Biochemist: What surface does this minibinder cover on its target, a glyoxalase/fosfomycin resistance/dioxygenase domain-containing protein?

The target sequence is: MTTRLIPYIQFAGAAREAVTFYQEVFGGELTISTFGDFGMPGADPSHVMHSELKADGFDLMGADGLEPDQVVGETRISAAFMSDEVERVLGWFARLSDGGTVRQPLEKQVWGDMYGEVTDRFGVRWMFNVALPGDDAPLA

The 88-residue starting binder is: SMARASLRREGGKRIIIMKFKPGVTEEDIRRMYEGMRNAFRKWFGDTDKLVVRHDPENREIIIEIDDSFEFNKRLMLILRDILRYLMQ

The two are predicted to dock like this:
Amino acid sequence: MTTRLIPYIQFAGAAREAVTFYQEVFGGELTISTFGDFGMPGADPSHVMHSELKADGFDLMGADGLEPDQVVGETRISAAFMSDEVERVLGWFARLSDGGTVRQPLEKQVWGDMYGEVTDRFGVRWMFNVALPGDDAPLA
Amino acid sequence: SMARASLRREGGKRIIIMKFKPGVTEEDIRRMYEGMRNAFRKWFGDTDKLVVRHDPENREIIIEIDDSFEFNKRLMLILRDILRYLMQ
């Protein structure tokens, strides 16, 4: 097994909703265990103790490890997708934008790639750089 | 904090022992044991390379992990979550 980097996203009660949304956006196999599933006393039994989304080409993890007062400000980290699958990424960007904030519209740049940024409705920041075919086809 | 944890390495295995403090009821320990057993089966399937045991006399839950267990690294992240909750 080689070294792998897997984003582990912390929430304060929203983890199930968030990882289910990411499964709807990206596809893949989602596994969730709650504090109730582990029999943990004292915790909200519906809160997520651990979850994993195994998507095509990447994995995500999520849990309800934050107290509400630990959800402050914006993170300094964004998850960045580098892809040449134009149609796929356009779909992902649109769906992540639903209920979120488009920080930079996903559109062609002067260097020929498309670039965009979105903060989704759960506060997770995403960046996309999409390589286009070598020609500068007319865009709107 | 609900428990203290220790690690032993014996015979190509890691043995993690969670000893529960007096404030944790026997019923809670039993529920956690059953929950861990069920959850590990869900994540990893049935295997003799990952065994969860309950020692009610000593108020312990013991997790025995063979070094050859192919999901060892994924298991360690789940164990981290469990242990952080129990030992905080």
């Amino acid at each position: 097994m080689t070294t792998r980097l897997i984003p582990y996203i912390q929430f304060a009660g929203a983890a199930r909703e968030a990882v289910t949304f990411y499964q709807e956006v990206f596809g893949g196999e989602l596994t969730i265990s709650t504090f109730g599933d582990f029999g943990m006393p004292g915790a909200d039994p519906s809160h997520v103790m651990h979850s994993e989304l195994k998507a095509d080409g990447f994995d995500l993890m999520g849990a309800d490890g934050l107290e509400p007062d630990q959800v402050v400000g914006e993170t300094r980290i964004s998850a960045a997708f580098m892809s040449d699958e134009v149609e796929r990424v356009l779909g992902w960007f649109a769906r992540l934008s639903d209920g979120g904030t488009v920080r930079q519209p996903l559109e062609k740049q002067v260097w020929g790639d498309m670039y965009g940024e979105v903060t989704d409705r759960f506060g997770v920041r995403w960046m996309f750089n999409v390589a286009l075919p070598g020609d500068d086809a007319p865009l709107a | 904090s609900m428990a203290r944890a220790s690690l032993r390495r014996e015979g190509g295995k890691r043995i993690i022992i969670m000893k529960f403090k007096p404030g944790v009821t026997e019923e809670d320990i039993r529920r956690m044991y059953e929950g861990m057993r069920n959850a590990f089966r869900k994540w990893f399937g049935d295997t003799d390379k990952l065994v969860v045991r309950h020692d009610p006399e000593n108020r312990e839950i013991i997790i025995e992990i063979d070094d050859s267990f192919e999901f060892n690294k994924r298991l360690m992240l789940i164990l981290r979550d469990i242990l952080r909750y129990l030992m905080q």

Structural biologist: Two binder helices lie across the target's strands, around Y8, S33, H50 and E52, and over a hydrophobic helix and loop carrying F38, M40 and P41. All structures and binding effects here are computed, so they are plausible guesses rather than measurements.

Biochemist: Call the best design so far the parent, and compare each variant with it. What does the binder swap G35K do?

Structural biologist: The modelled interaction gets much weaker. G35, in the first helix, just grazes target D37 and F38. With lysine, the binder cannot be placed reliably, perhaps because a long side chain crowds this close approach.

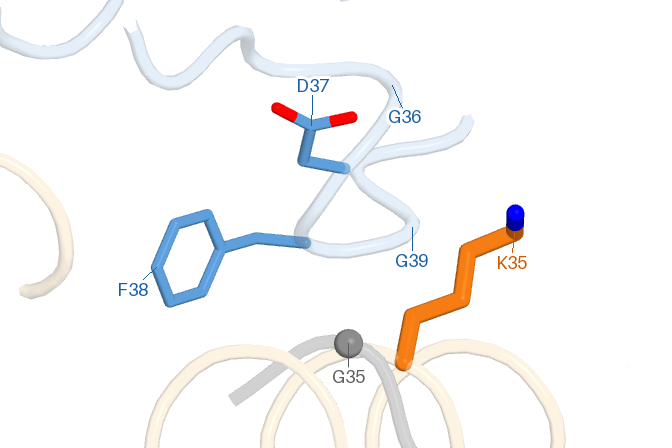
G35K beside target D37 and F38, with the old side chain gray, the new one orange and target residues blue. The close-ups each come from a single predicted structure, whose polar contacts are dashed; a bond that most other predictions lack is treated as absent in the text.

Biochemist: And I78A, in the second helix?

Structural biologist: It comes out far behind in the prediction. I78 rests against target F38 and H50. The variant has no dependable pose, but alanine probably leaves a gap beside those rings.

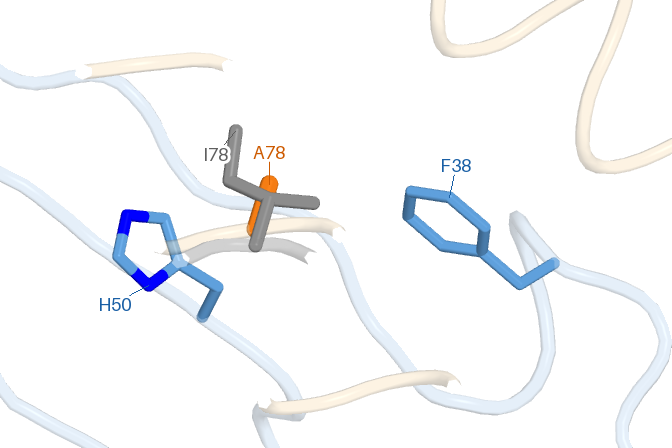
I78A with target F38 and H50.

Biochemist: What about A39V, in the first helix?

Structural biologist: The modelled interaction gets stronger, and this becomes the parent. Alanine meets only target F38, whereas valine also reaches S33 and D37. Its small, branched side chain seems to fill spare room.

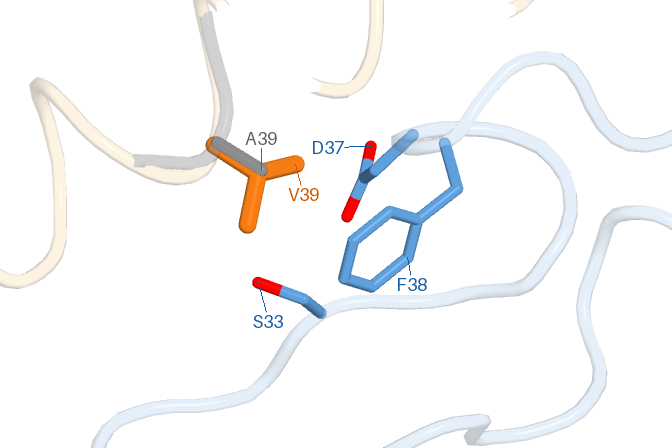
A39V with target S33, D37 and F38.

Biochemist: How does G35Y/K42H fare?

Structural biologist: It falls far behind in the prediction, with no trustworthy placement. In the parent, G35 skims target D37 and F38, while K42 hydrogen-bonds to the backbone of target I32. Tyrosine may be too bulky, histidine too short, or both.

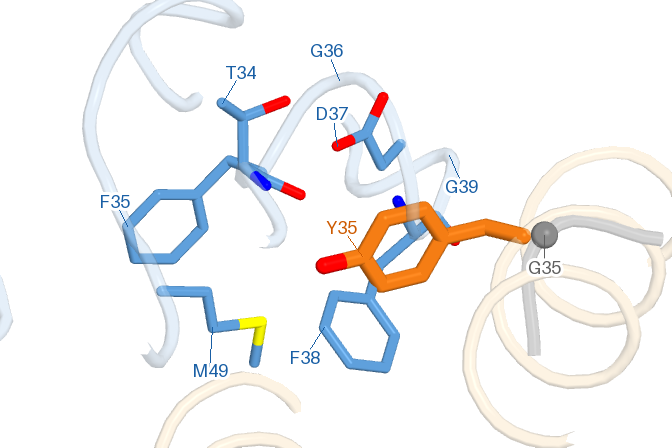
G35Y overlaid on the parent's pose, near target D37, F38 and G39.

Biochemist: And V39L/L86F?

Structural biologist: Predicted binding is much weaker. In the parent, V39 fits against target S33, D37 and F38, and L86, in the second helix, against target M40. Either larger side chain could overfill its space, but the variant's pose is too uncertain to tell.

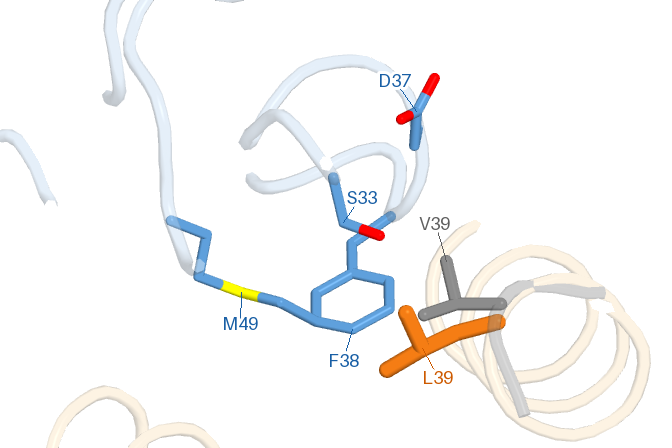
V39L with target S33, D37, F38 and M49.

Biochemist: What happens with M36W, in the first helix?

Structural biologist: It comes out ahead in the prediction and is carried forward. Methionine only brushes target F38 and M40. Tryptophan lies against both and hydrogen-bonds to the F38 backbone. Contacts along the binder's second helix also shift, but a broad ring with an NH donor plausibly suits this greasy patch and its accessible backbone.

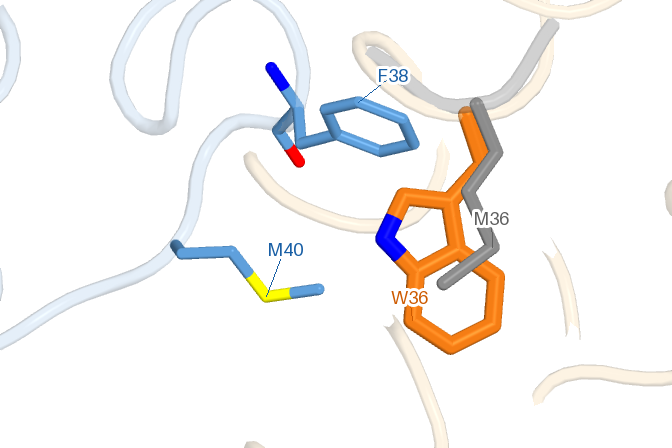
M36W with target F38 and M40.

Biochemist: What does R74L do in the second helix?

Structural biologist: It weakens the modelled interaction. Arginine forms a salt bridge with target E52, though it sits near the target's positive K54. Leucine trades that for contact with target H50, and binder L77 loses target Y8. Apparently the nonpolar contact does not repay the losses.

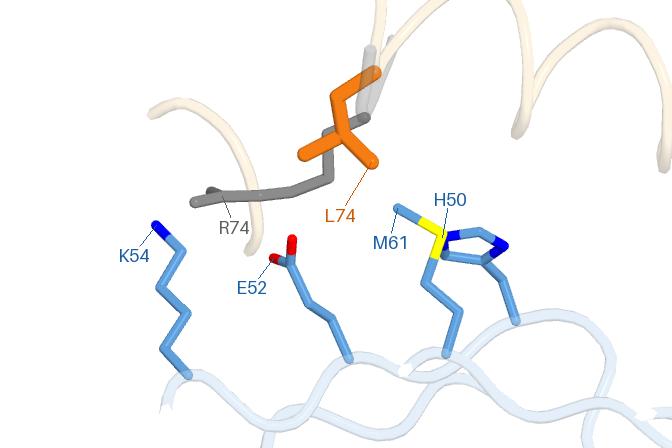
R74L with target H50, E52 and K54.

Biochemist: And M32E/W43H, both in the first helix?

Structural biologist: The prediction puts it far behind, without a settled pose. In the parent, M32 covers target M40 and P41, while W43 spans target T31, H50, S51 and E52 and hydrogen-bonds to S33. A charge on the hydrophobic loop or a smaller ring on the strands could each be costly.

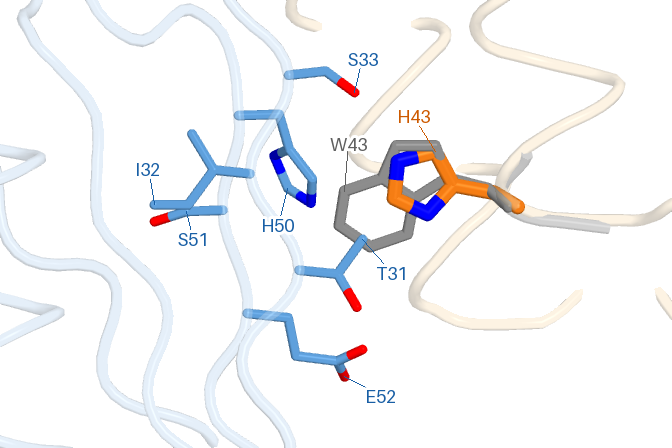
W43H overlaid on the parent's pose, near target T31, S33, H50 and E52.

Biochemist: How about G35R/Q88M?

Structural biologist: The modelled interaction is much weaker. Unlike glycine, R35 presses against target F38 and G39 and hydrogen-bonds to the G36 backbone, but binder V39 loses target S33. At the binder's tail, either residue 88 hardly reaches target L66. Given G35K, I suspect bulk at position 35, despite the added contacts.

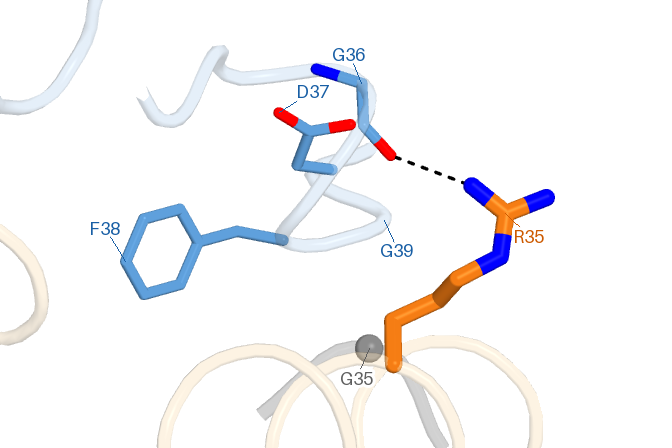
G35R with target G36, F38 and G39.

Biochemist: What about L77R, in the second helix?

Structural biologist: It trails the parent in the prediction. Leucine sits among target Y8, H50 and M61. Arginine loses Y8, and binder D81 loses target M49. A compact hydrophobic side chain seems a better match for these rings and methionine.

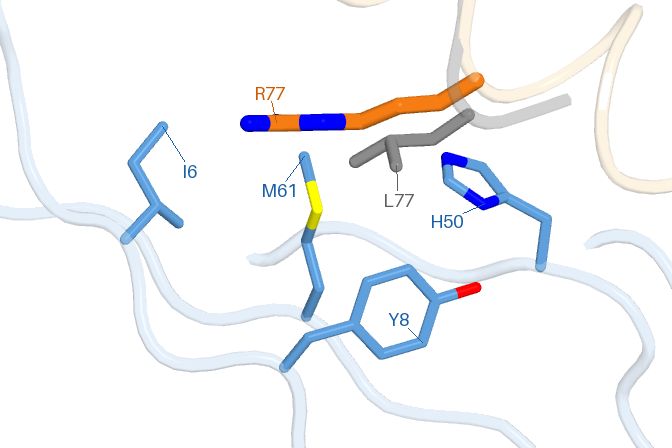
L77R with target Y8, H50 and M61.

Biochemist: And R80H/I82A, farther along that helix?

Structural biologist: Predicted binding weakens. Histidine gives up R80's faint contact with target Y8. Alanine keeps I82's contact with target F38 but not M40, and binder W36 loses its hydrogen bond. The lost hydrophobic bulk looks the likelier cause, though the swaps are not separated.

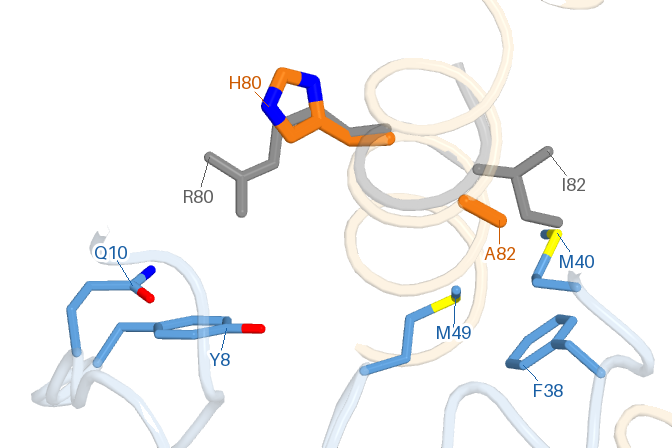
R80H/I82A with target Y8, F38 and M40.

Biochemist: What comes of I82V/Q88E?

Structural biologist: It comes out behind in the prediction. Valine still meets target F38 and M40, and the binder's tail loses only a glancing touch on target L66. The contacts do not really explain this one.

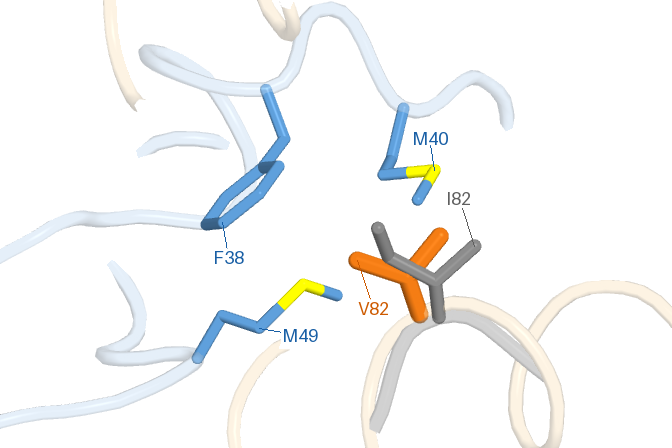
I82V with target F38, M40 and M49.

Biochemist: How does R74D/D81N do?

Structural biologist: The modelled interaction gets much stronger, making this the parent. D74 gives up arginine's salt bridge to target E52 and instead touches and hydrogen-bonds to target H50, despite E52's nearby negative charge. Like D81, N81 hydrogen-bonds to target Y8 and touches M49, but it exchanges a bond to H50 for one to the M49 backbone. Its amide can donate hydrogen bonds, which may help there.

Elsewhere, binder K73 gains a salt bridge to target D59, binder F71 reaches target M1, and binder I82 regains target M49. Neither swap can be credited alone.

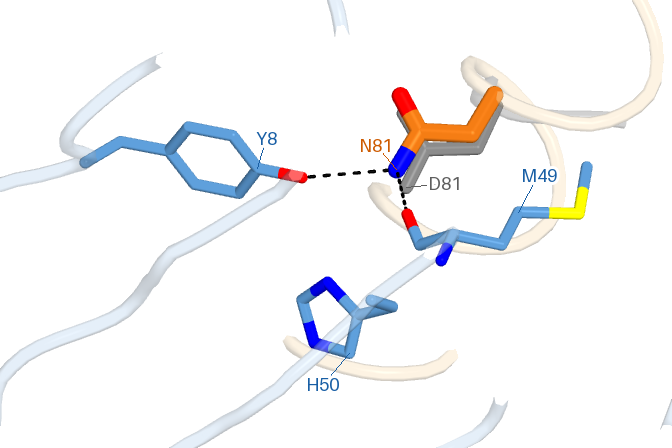
D81N with target Y8, M49 and H50.

Biochemist: Back in the first helix, what about M32F?

Structural biologist: It lands far behind in the prediction. Methionine lies on target M40 and P41, whereas phenylalanine meets F38 and P41. Some contacts appear elsewhere, but binder M2 and D28 lose target P41, and binder W36 loses its hydrogen bond. The rigid ring probably displaces its neighbours.

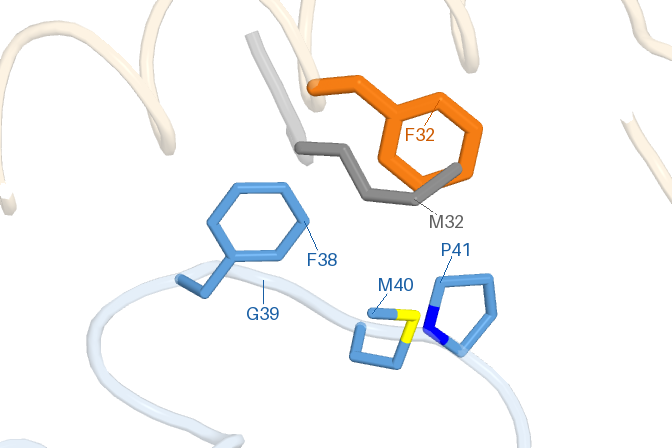
M32F with target F38, M40 and P41.

Biochemist: And K73A, in the second helix?

Structural biologist: Predicted binding is about unchanged, so the parent stays. Lysine leans on target I6 and M61 and forms salt bridges with E52 and D59, while alanine only grazes I6 and M61. Those charge pairs may earn little more than they cost in lost hydration.

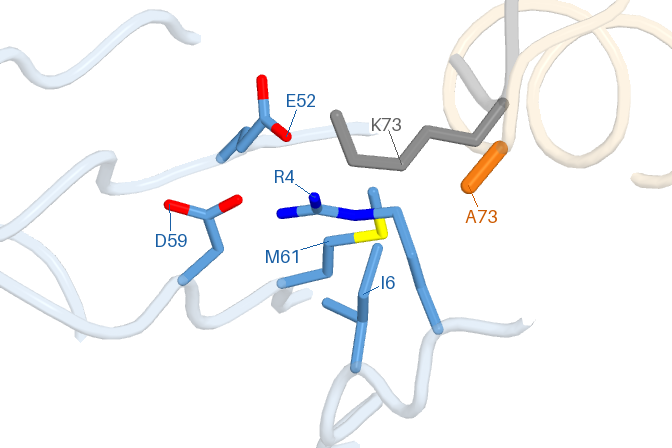
K73A with target I6, E52, D59 and M61.

Biochemist: What does W36F/D74R do?

Structural biologist: It greatly weakens the modelled interaction. Phenylalanine still covers target F38 and M40 but cannot make tryptophan's hydrogen bond. Arginine leaves target H50 to pair with E52, near the like charge of K54, and binder K73 loses its own bridge to E52. Either swap could be responsible.

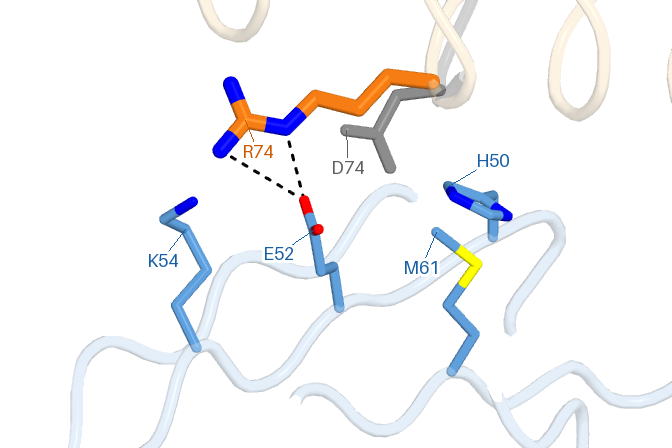
D74R with target H50, E52 and K54.

Biochemist: How about D28E, in the first helix?

Structural biologist: It comes out roughly level in the prediction and is not kept. Both acids rest on target P41, so the extra length seems to matter little.

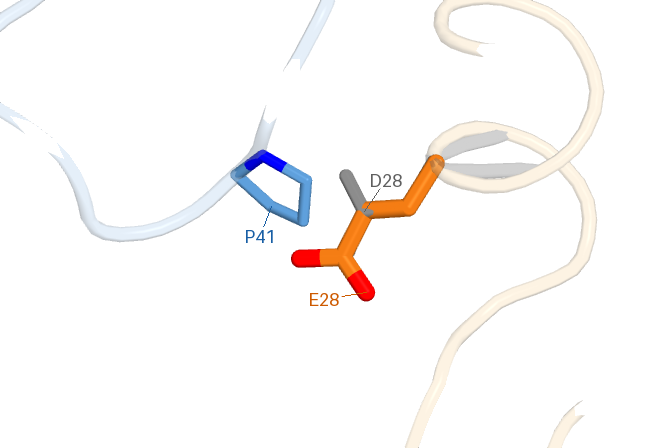
D28E with target P41.

Biochemist: And I78V/N81M?

Structural biologist: The modelled interaction becomes much weaker. Valine keeps isoleucine's contact with target F38 but loses H50. Methionine touches target Y8 without asparagine's hydrogen bonds to Y8 and the M49 backbone. Binder F71 and K73 also lose contacts. Looser packing and missing polar bonds may both contribute.

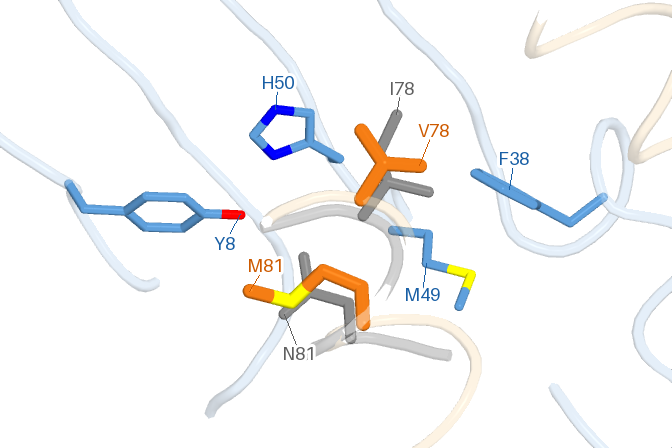
I78V/N81M with target Y8, F38, M49 and H50.

Biochemist: Which design is best overall?

Structural biologist: The one carrying M36W/A39V/R74D/D81N, which is far ahead of the start in the prediction and has a confidently modelled interface.

Its sequence is: SMARASLRREGGKRIIIMKFKPGVTEEDIRRMYEGWRNVFRKWFGDTDKLVVRHDPENREIIIEIDDSFEFNKDLMLILRNILRYLMQ

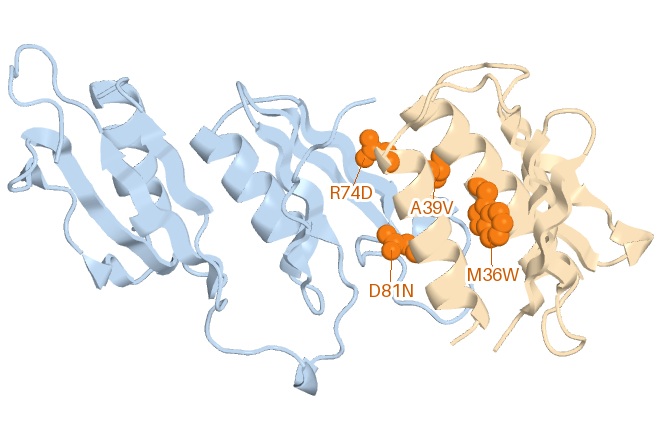
The final complex, with the target pale blue, the binder pale orange and the M36W/A39V/R74D/D81N side chains as orange spheres.

Biochemist: So what does this target want from a binder?

Structural biologist: The predictions favor closely fitted hydrophobic side chains around target F38, M40 and P41: flexible methionine at binder position 32, tryptophan with its hydrogen bond at 36, valine at 39, and isoleucine at 78 and probably 82. Binder Y85 also grips the target's loop, though no variant tests it.

Over the target's strands, they favor binder L77, probably W43, and the polar pair D74 and N81, which hydrogen-bond to target H50, Y8 and the M49 backbone. Binder K73 can give way to alanine, and D28 to glutamate, with little predicted effect.

They argue against large side chains at binder position 35, phenylalanine at 32, leucine at 74, arginine at 77 and trimming the isoleucine at 78. Shape and well-placed hydrogen bonds appear to matter more here than extra bulk or salt bridges.